Substitutions in a minibinder against a DUF501 domain-containing protein

The starting design was a helical minibinder of 63 residues, set against a DUF501 domain-containing protein from Actinomycetota. All structures and binding effects described here came from computation, not measurement.

Target: MDETEEQAVERLLGRKPKGPWSVCLSDGGGEPLVLETAPILEDGTPMPTIYWLIGRELRQEVSRIESRGGVRWADSNIDSNEIASSHERYRQQRESKIPSNYSGFRPSGGVGGTRRGVKCLHAHVAWQLMGGNDPVGIWVLEQIDY

Starting binder: NPSEKYYKLFEYLEEGNFEGFEEVLREIFSEKETKRVLKEIKEAEDPEEELDDILSDYMDKLF

This is the structural model for those sequences.
């Protein structure tokens, strides 16, 4: 029996998701690369991250860049105004997906859940793959020759 | 409702009410994590930004 999309996502994520999701990008073999997730979970918990990099090989390549100091390098060498603009676009994208009747807590962070700078390269890559025009994600993908 | 707890954390932090802040932290985190988070917040240059980061990591793990 072939693996279902739900089974693939659970395998790649390493757990059963607790909120709505969809696969918004797959590789040429059909393996999920990026999940889009709802900004509010079923129990009302707000979610800062709405795009998840789950593709195994790409995630491993990004992790290697992180392990050799990629976060610090990106934070020090990429224009901080461009990074700030990307965080703002991310917040706006998340806000557009929050139901109009939601009155609860809203995360203030952008990519990777942080207000500024670089915290998580995986989040920046997922955002860039979804058209975020994220300078950190662009830089990482260039390092991987993606 | 988890939102009320998050609002209370920021409110207590702004007021400097660390007793109330810790009480709400214990409703969200284990005793060990509560002590760690409290230490990180007290040592932070920008406690509100640090709390935002900590809660964002926590929220993402709930997915």
């Amino acid at each position: 029996m072939d693996e279902t999309e739900e089974q693939a996502v659970e395998r790649l994520l390493g757990r059963k998701p607790k909120g709505p999701w969809s696969v918004c990008l797959s590789d040429g073999g059909g393996e999920p690369l990026v999940l889009e997730t709802a900004p509010i979970l079923e129990d009302g918990t707000p979610m800062p991250t709405i795009y998840w990099l789950i593709g195994r090989e790409l995630r491993q390549e990004v992790s290697r860049i992180e392990s050799r100091g990629g976060v610090r390098w990106a934070d020090s060498n990429i224009d901080s105004n461009e990074i700030a603009s990307s965080h703002e676009r991310y917040r706006q994208q998340r806000e557009s997906k929050i139901p109009s009747n939601y009155s609860g807590f809203r995360p203030s962070g952008g990519v990777g859940g942080t207000r500024r700078g670089v915290k998580c390269l995986h989040a920046h890559v997922a955002w860039q793959l979804m058209g975020g025009n994220d300078p950190v994600g662009i830089w990482v993908l260039e390092q991987i020759d993606y | 409702n988890p939102s009320e707890k998050y609002y209370k954390l920021f409110e207590y932090l702004e007021e400097g009410n660390f007793e109330g802040f810790e009480e709400v932290l214990r409703e969200i985190f284990s005793e060990k994590e509560t002590k760690r988070v409290l230490k990180e917040i007290k040592e932070a240059e920008d406690p509100e930004e640090e709390l935002d980061d900590i809660l964002s990591d926590y929220m993402d793990k709930l997915f």

The binder lay mostly against target loops. From its first helix, S3, Y6, Y7 and F10 gathered around target F105. Its fourth helix ran past target P48, S108, R115, R116 and K119, and its terminal F63 nestled among largely nonpolar target residues, including L13, L35, M47 and W52. Each trial altered the parent, meaning the best binder so far.

Trial 1 combined F10N, M59I and L62E. F10 had touched target F105, M59 target T45, P46, P48 and F105, and L62 target T45. The predicted binding verdict was neutral, and the parent stayed. I59 traded target F105 for M47, E62 formed a salt bridge with target K18, and N10 still met F105. Gains may have offset the weaker packing around that ring.

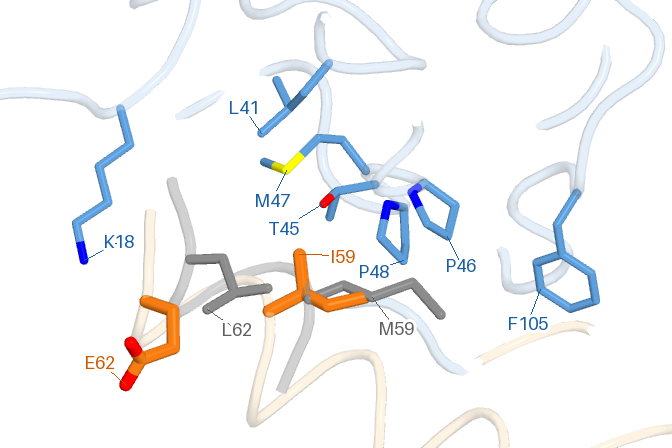
M59I and L62E near target K18, P46, M47 and P48, with old side chains gray, new ones orange and target residues blue. In every panel, a dashed line is a polar contact in that particular model; the description keeps to bonds found in a majority of the models.

Trial 2 made D52E in the fourth helix, where aspartate had hydrogen-bonded to target S108 and paired with R115. Taken on its own, it appeared binding-neutral in the prediction and was not kept. The longer glutamate held the S108 bond and added packing there but lost the salt bridge, perhaps an even exchange.

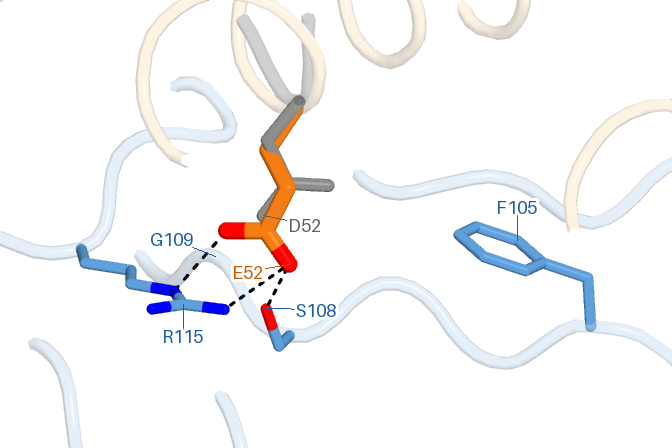
D52E near target S108, G109 and R115.

Trial 3 combined Y6L, K61E and L62M. Y6 had rested on target P46 and F105, K61 had grazed target R15, and L62 had met target T45. The set was predicted to be a wash and was dropped. L6 kept both partners, while E61 and M62 only brushed the target, suggesting that position 6 did not require an aromatic ring.

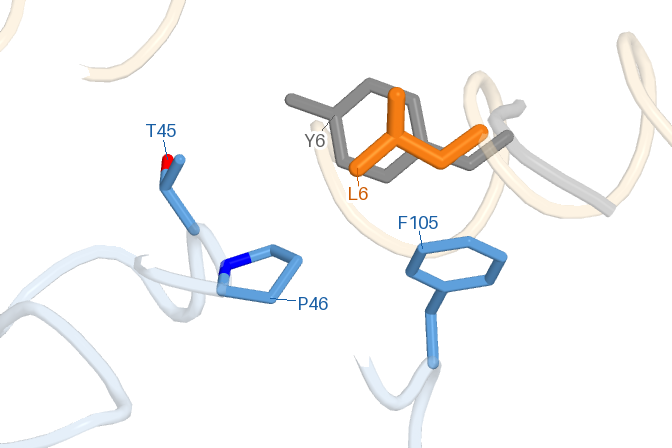
Y6L beside target P46 and F105.

Trial 4 combined E49Y, S56L and D60T. E49 had paired with target R116, S56 had fitted against target P48 and G113, and D60 had hydrogen-bonded to the side chain and backbone of target T49. The modelled interface was less stable, so the parent stood. No reliable binding arrangement emerged. Leucine may have crowded the serine's site, but the three effects could not be separated.

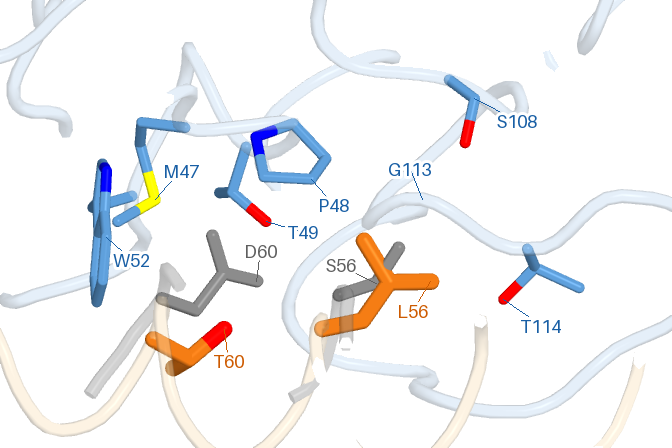
D60T and S56L near target P48, T49, W52 and G113.

Trial 5 made K61D, replacing the fourth-helix lysine that had grazed target R15. With it, predicted affinity rose, and the variant became the parent. D61 had no lasting contact with the target, so contacts did not explain the gain. Removing a positive charge near R15 may have helped, although the set containing K61E had brought no net benefit.

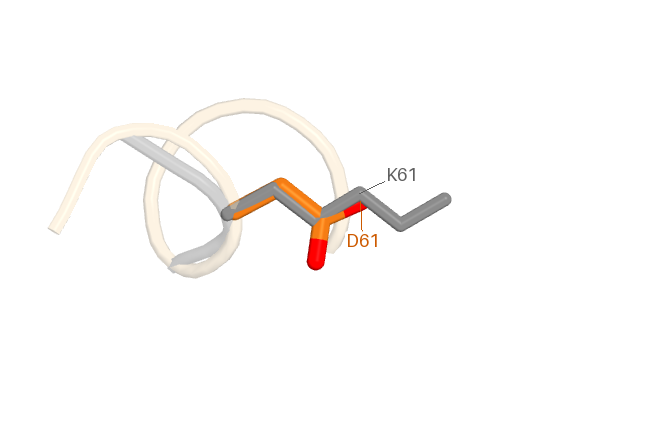
K61D, with no target residue close enough to be drawn.

Trial 6 combined F10I, D60E and L62M. F10 had touched target F105, D60 had bonded to target T49 while resting on P48 and W52, and L62 had lain at the interface's edge. In predicted binding, this was a step backward and was discarded. I10 kept its partner and M62 remained peripheral. E60 still bonded to the T49 side chain but lost that residue's backbone and P48, possibly because it was too long.

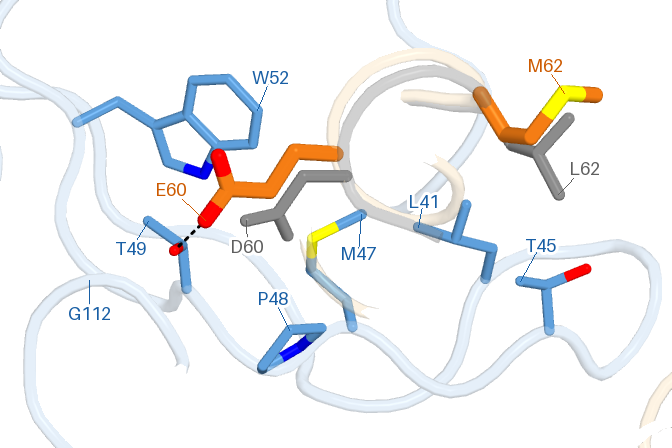
D60E and L62M near target L41, P48, T49 and W52.

Trial 7 combined D60Y, L62Y and F63H. D60 had held target T49, L62 had skimmed target K18, L41 and T45, and F63 had filled the nonpolar pocket. The computed verdict was strongly unfavorable, and the parent remained. The binder could not be placed with confidence. A polar histidine in that pocket and a bulky ring beside T49 were both plausible causes.

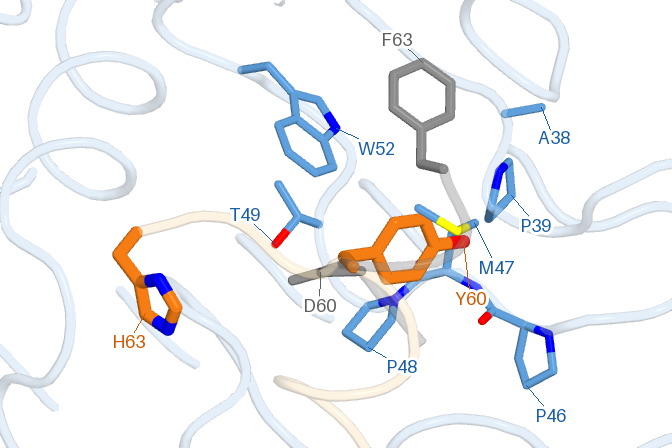
F63H and D60Y, laid onto the parent's pose, near target M47, P48, T49 and W52.

Trial 8 made D60S, shortening the residue that had gripped target T49 and rested on P48 and W52. By itself, it was predicted to disfavor binding and was rejected. Serine kept the T49 side-chain bond and the W52 contact but lost the backbone bond and P48. It was probably too short to bridge the site.

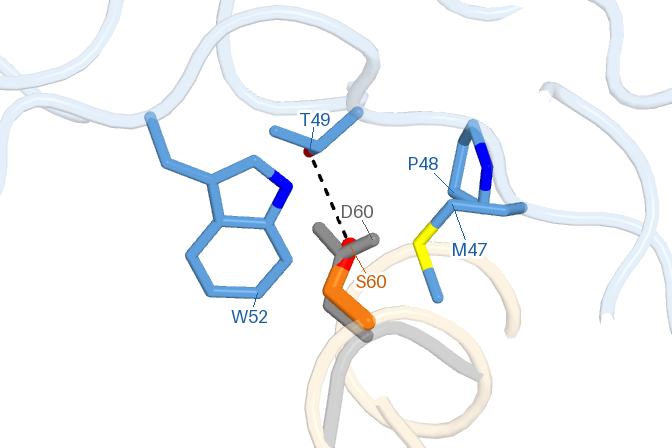
D60S near target P48, T49 and W52.

Trial 9 combined E49N, D60E and F63N. The original residues had engaged target R116, target T49 and the nonpolar pocket, respectively. The set was likely a major setback for predicted binding and was not adopted. No dependable pose was found. A small polar asparagine would replace little of the phenyl ring's packing, though the other substitutions may have contributed.

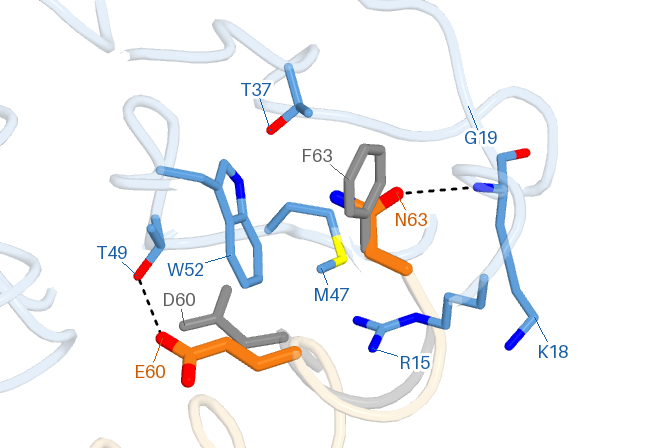
F63N and D60E near target T37, M47, T49 and W52.

Trial 10 combined E48D, D52E and S56D in the fourth helix. E48 had brushed target R115, D52 had bonded to target S108, G109 and R115, and S56 to the backbone of target G113. The modelled interface was far less stable, and the parent was retained. D48 lost contact, E52 kept S108 and R115, and D56 bonded to target G109 instead of G113. Binder M59 also left target F105. Since D52E alone had been neutral earlier, a charge in the snug site at 56 was a plausible but unisolated cause.

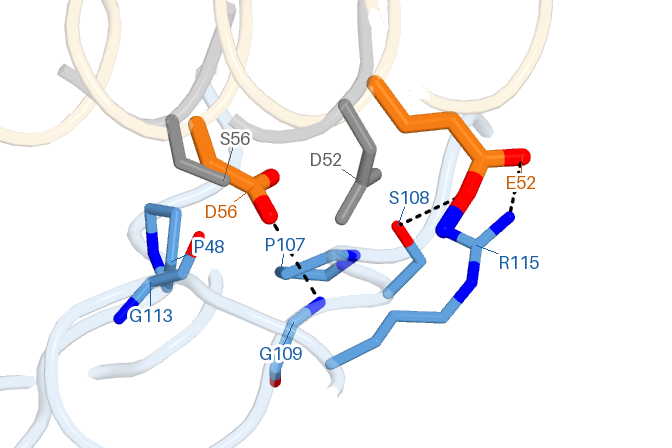
S56D and D52E near target P48, S108, G109, G113 and R115.

Trial 11 combined Y6F, D52E and D60N. Y6 had lain on target P46 and F105, D52 had bonded to target S108, G109 and R115, and D60 to target T49. With these in the binder, predicted affinity rose, and all three were carried forward. F6 kept only F105 and E52 only S108. N60 preserved the T49 bonds and touched target M47 in place of W52, while binder M59 reached target P107. Asparagine offers aspartate's shape without its charge, which may suit these partly nonpolar surroundings, but its share of the gain was not isolated.

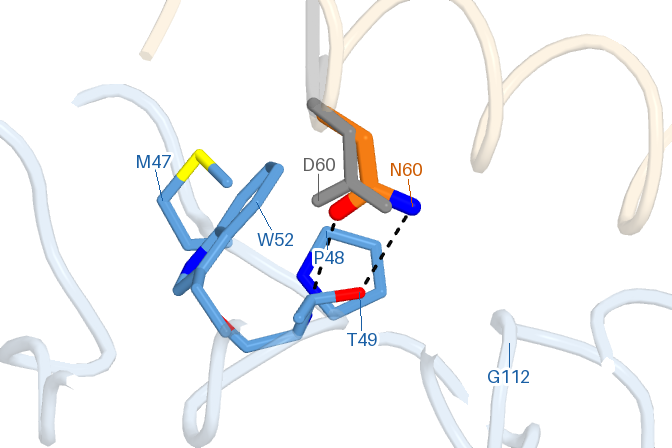
D60N near target M47, P48, T49 and W52.

Trial 12 combined F6M, D53F and F63P. F6 had touched target F105, D53 had hydrogen-bonded to target T114 and K119, and F63 had occupied the pocket and bonded to the backbone of target K18. For predicted binding, this was a long step backward, and the parent stayed. The pose was too uncertain to assign contacts. Proline lacks both a phenyl ring and a backbone NH, and phenylalanine lacks aspartate's polar group, so either could have mattered.

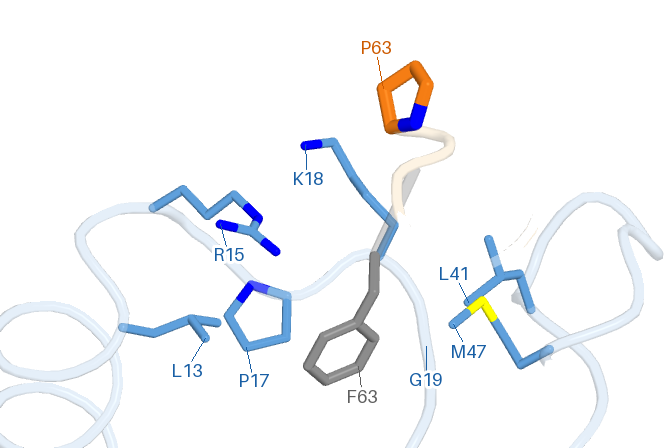
F63P, laid onto the parent's pose, near target L13, P17, K18, L41 and M47.

Trial 13 combined S3Q, F10V and N60Y. S3 had bonded to the backbone of target F105, F10 had packed on that residue, and N60 had held target T49. The predicted verdict was strongly unfavorable, and the set was dropped. Q3 bonded to target Y102 instead, and V10 still touched F105. Y60 lost its T49 hydrogen bonds, and binder S56 lost its bond to target G113. The large ring may have displaced the fourth helix, although it was not tested alone.

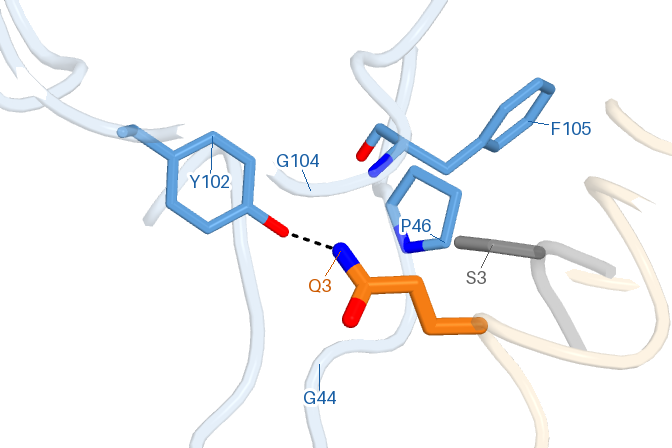
S3Q near target G44, Y102, G104 and F105.

Trial 14 combined M59L, D61E and F63A. M59 had spanned target P46, P48, F105 and P107, D61 had made no persistent contact, and F63 had filled the pocket. Taken together, they were predicted to disfavor binding heavily and were discarded. L59 kept only P46 and P48, E61 remained free, and A63 packed only on target W52. The emptied pocket was the likeliest cause, with lost packing at 59 possibly adding to it.

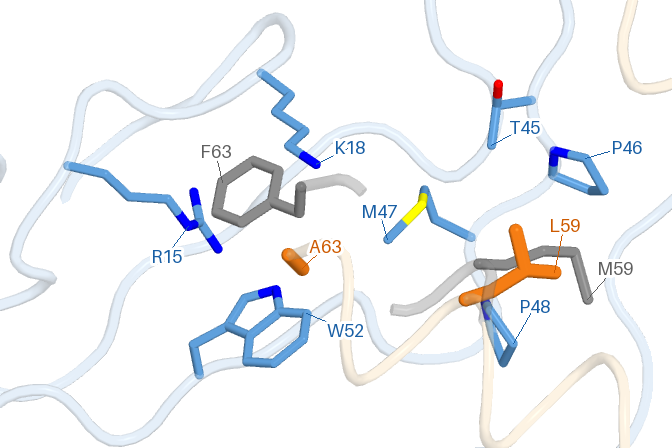
F63A and M59L near target K18, P46, M47, P48 and W52.

Trial 15 made P2L at the start of the first helix, where proline had touched target T45. It was likely a wash for predicted binding, and the parent was unchanged. Leucine met the same residue, apparently exchanging one small nonpolar contact for another.

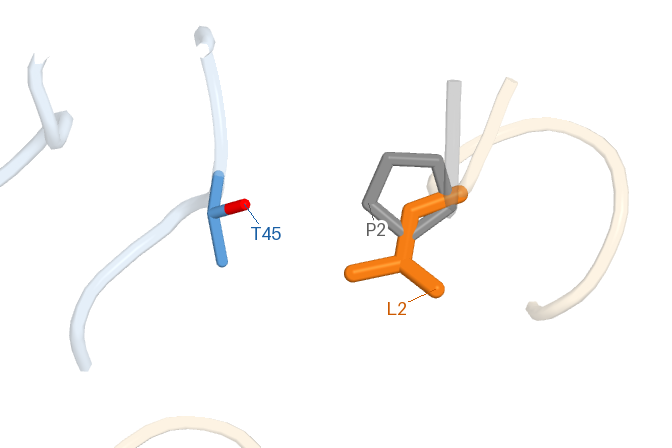
P2L beside target T45.

Trial 16 combined P2L, K39R and E49Q. P2 had touched target T45, K39 in the third helix had had no regular partner, and E49 had paired with target R116. The modelled interface was more stable, and all three were kept. L2 only grazed T45, and R39 stayed off the interface. Q49 packed on R116 and bonded to its backbone, while binder D46 took over the salt bridge and binder E48 paired with target R115. This wider polar network may explain the gain, though E49Q was not tested alone.

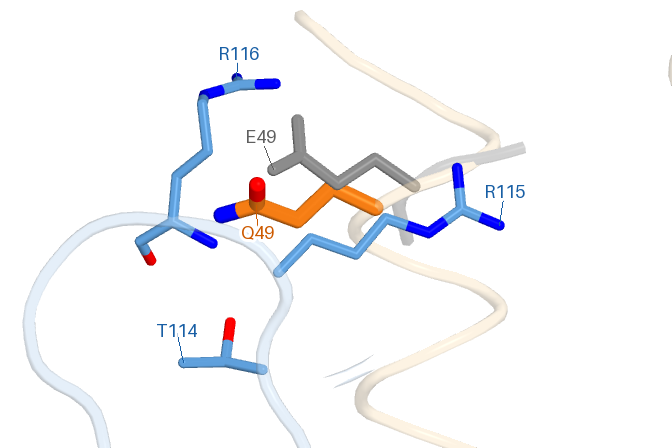
E49Q near target T114, R115 and R116.

That variant was the best overall, carrying P2L, Y6F, K39R, E49Q, D52E, D60N and K61D. Its predicted binding was far better than the starting design's, and its interface was modelled with confidence.

Final binder: NLSEKFYKLFEYLEEGNFEGFEEVLREIFSEKETKRVLREIKEAEDPEQELEDILSDYMNDLF

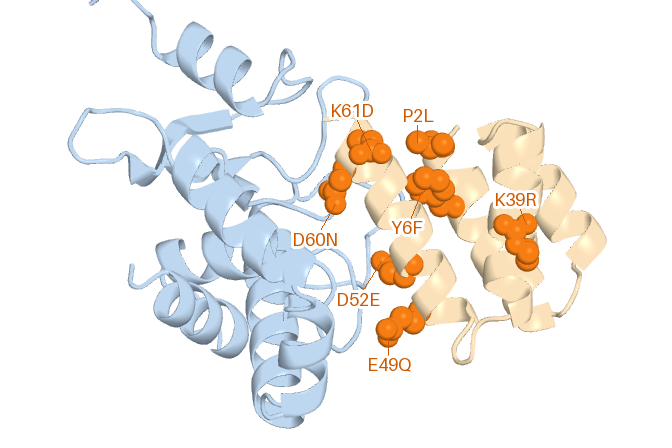
The final complex, with the target pale blue, the binder pale orange and side chains that differ from the start as orange spheres.

For this target, the predictions favored phenylalanine at binder position 63, filling the pocket around target L13, L35, M47 and W52. Every variant that replaced it fared far worse, though each carried other substitutions. Position 60 favored asparagine or aspartate, sized to bond with both the side chain and backbone of target T49; shorter, longer, branched and aromatic replacements appeared only in poorer designs. Binder F6, Y7, F10 and M59 supplied nonpolar packing around target F105, with some tolerance for change, and a small serine at 56 fitted against target G113.

Along the target's basic stretch, the best design used binder D46 and Q49 for R116, E48 and E52 for R115, and D53 and D57 for K119. Aspartate was favored over lysine at binder position 61, while positions 2 and 62 appeared permissive. The predictions argued against emptying the pocket or making it polar, resizing residue 60 and, less certainly, placing bulk or charge at 56.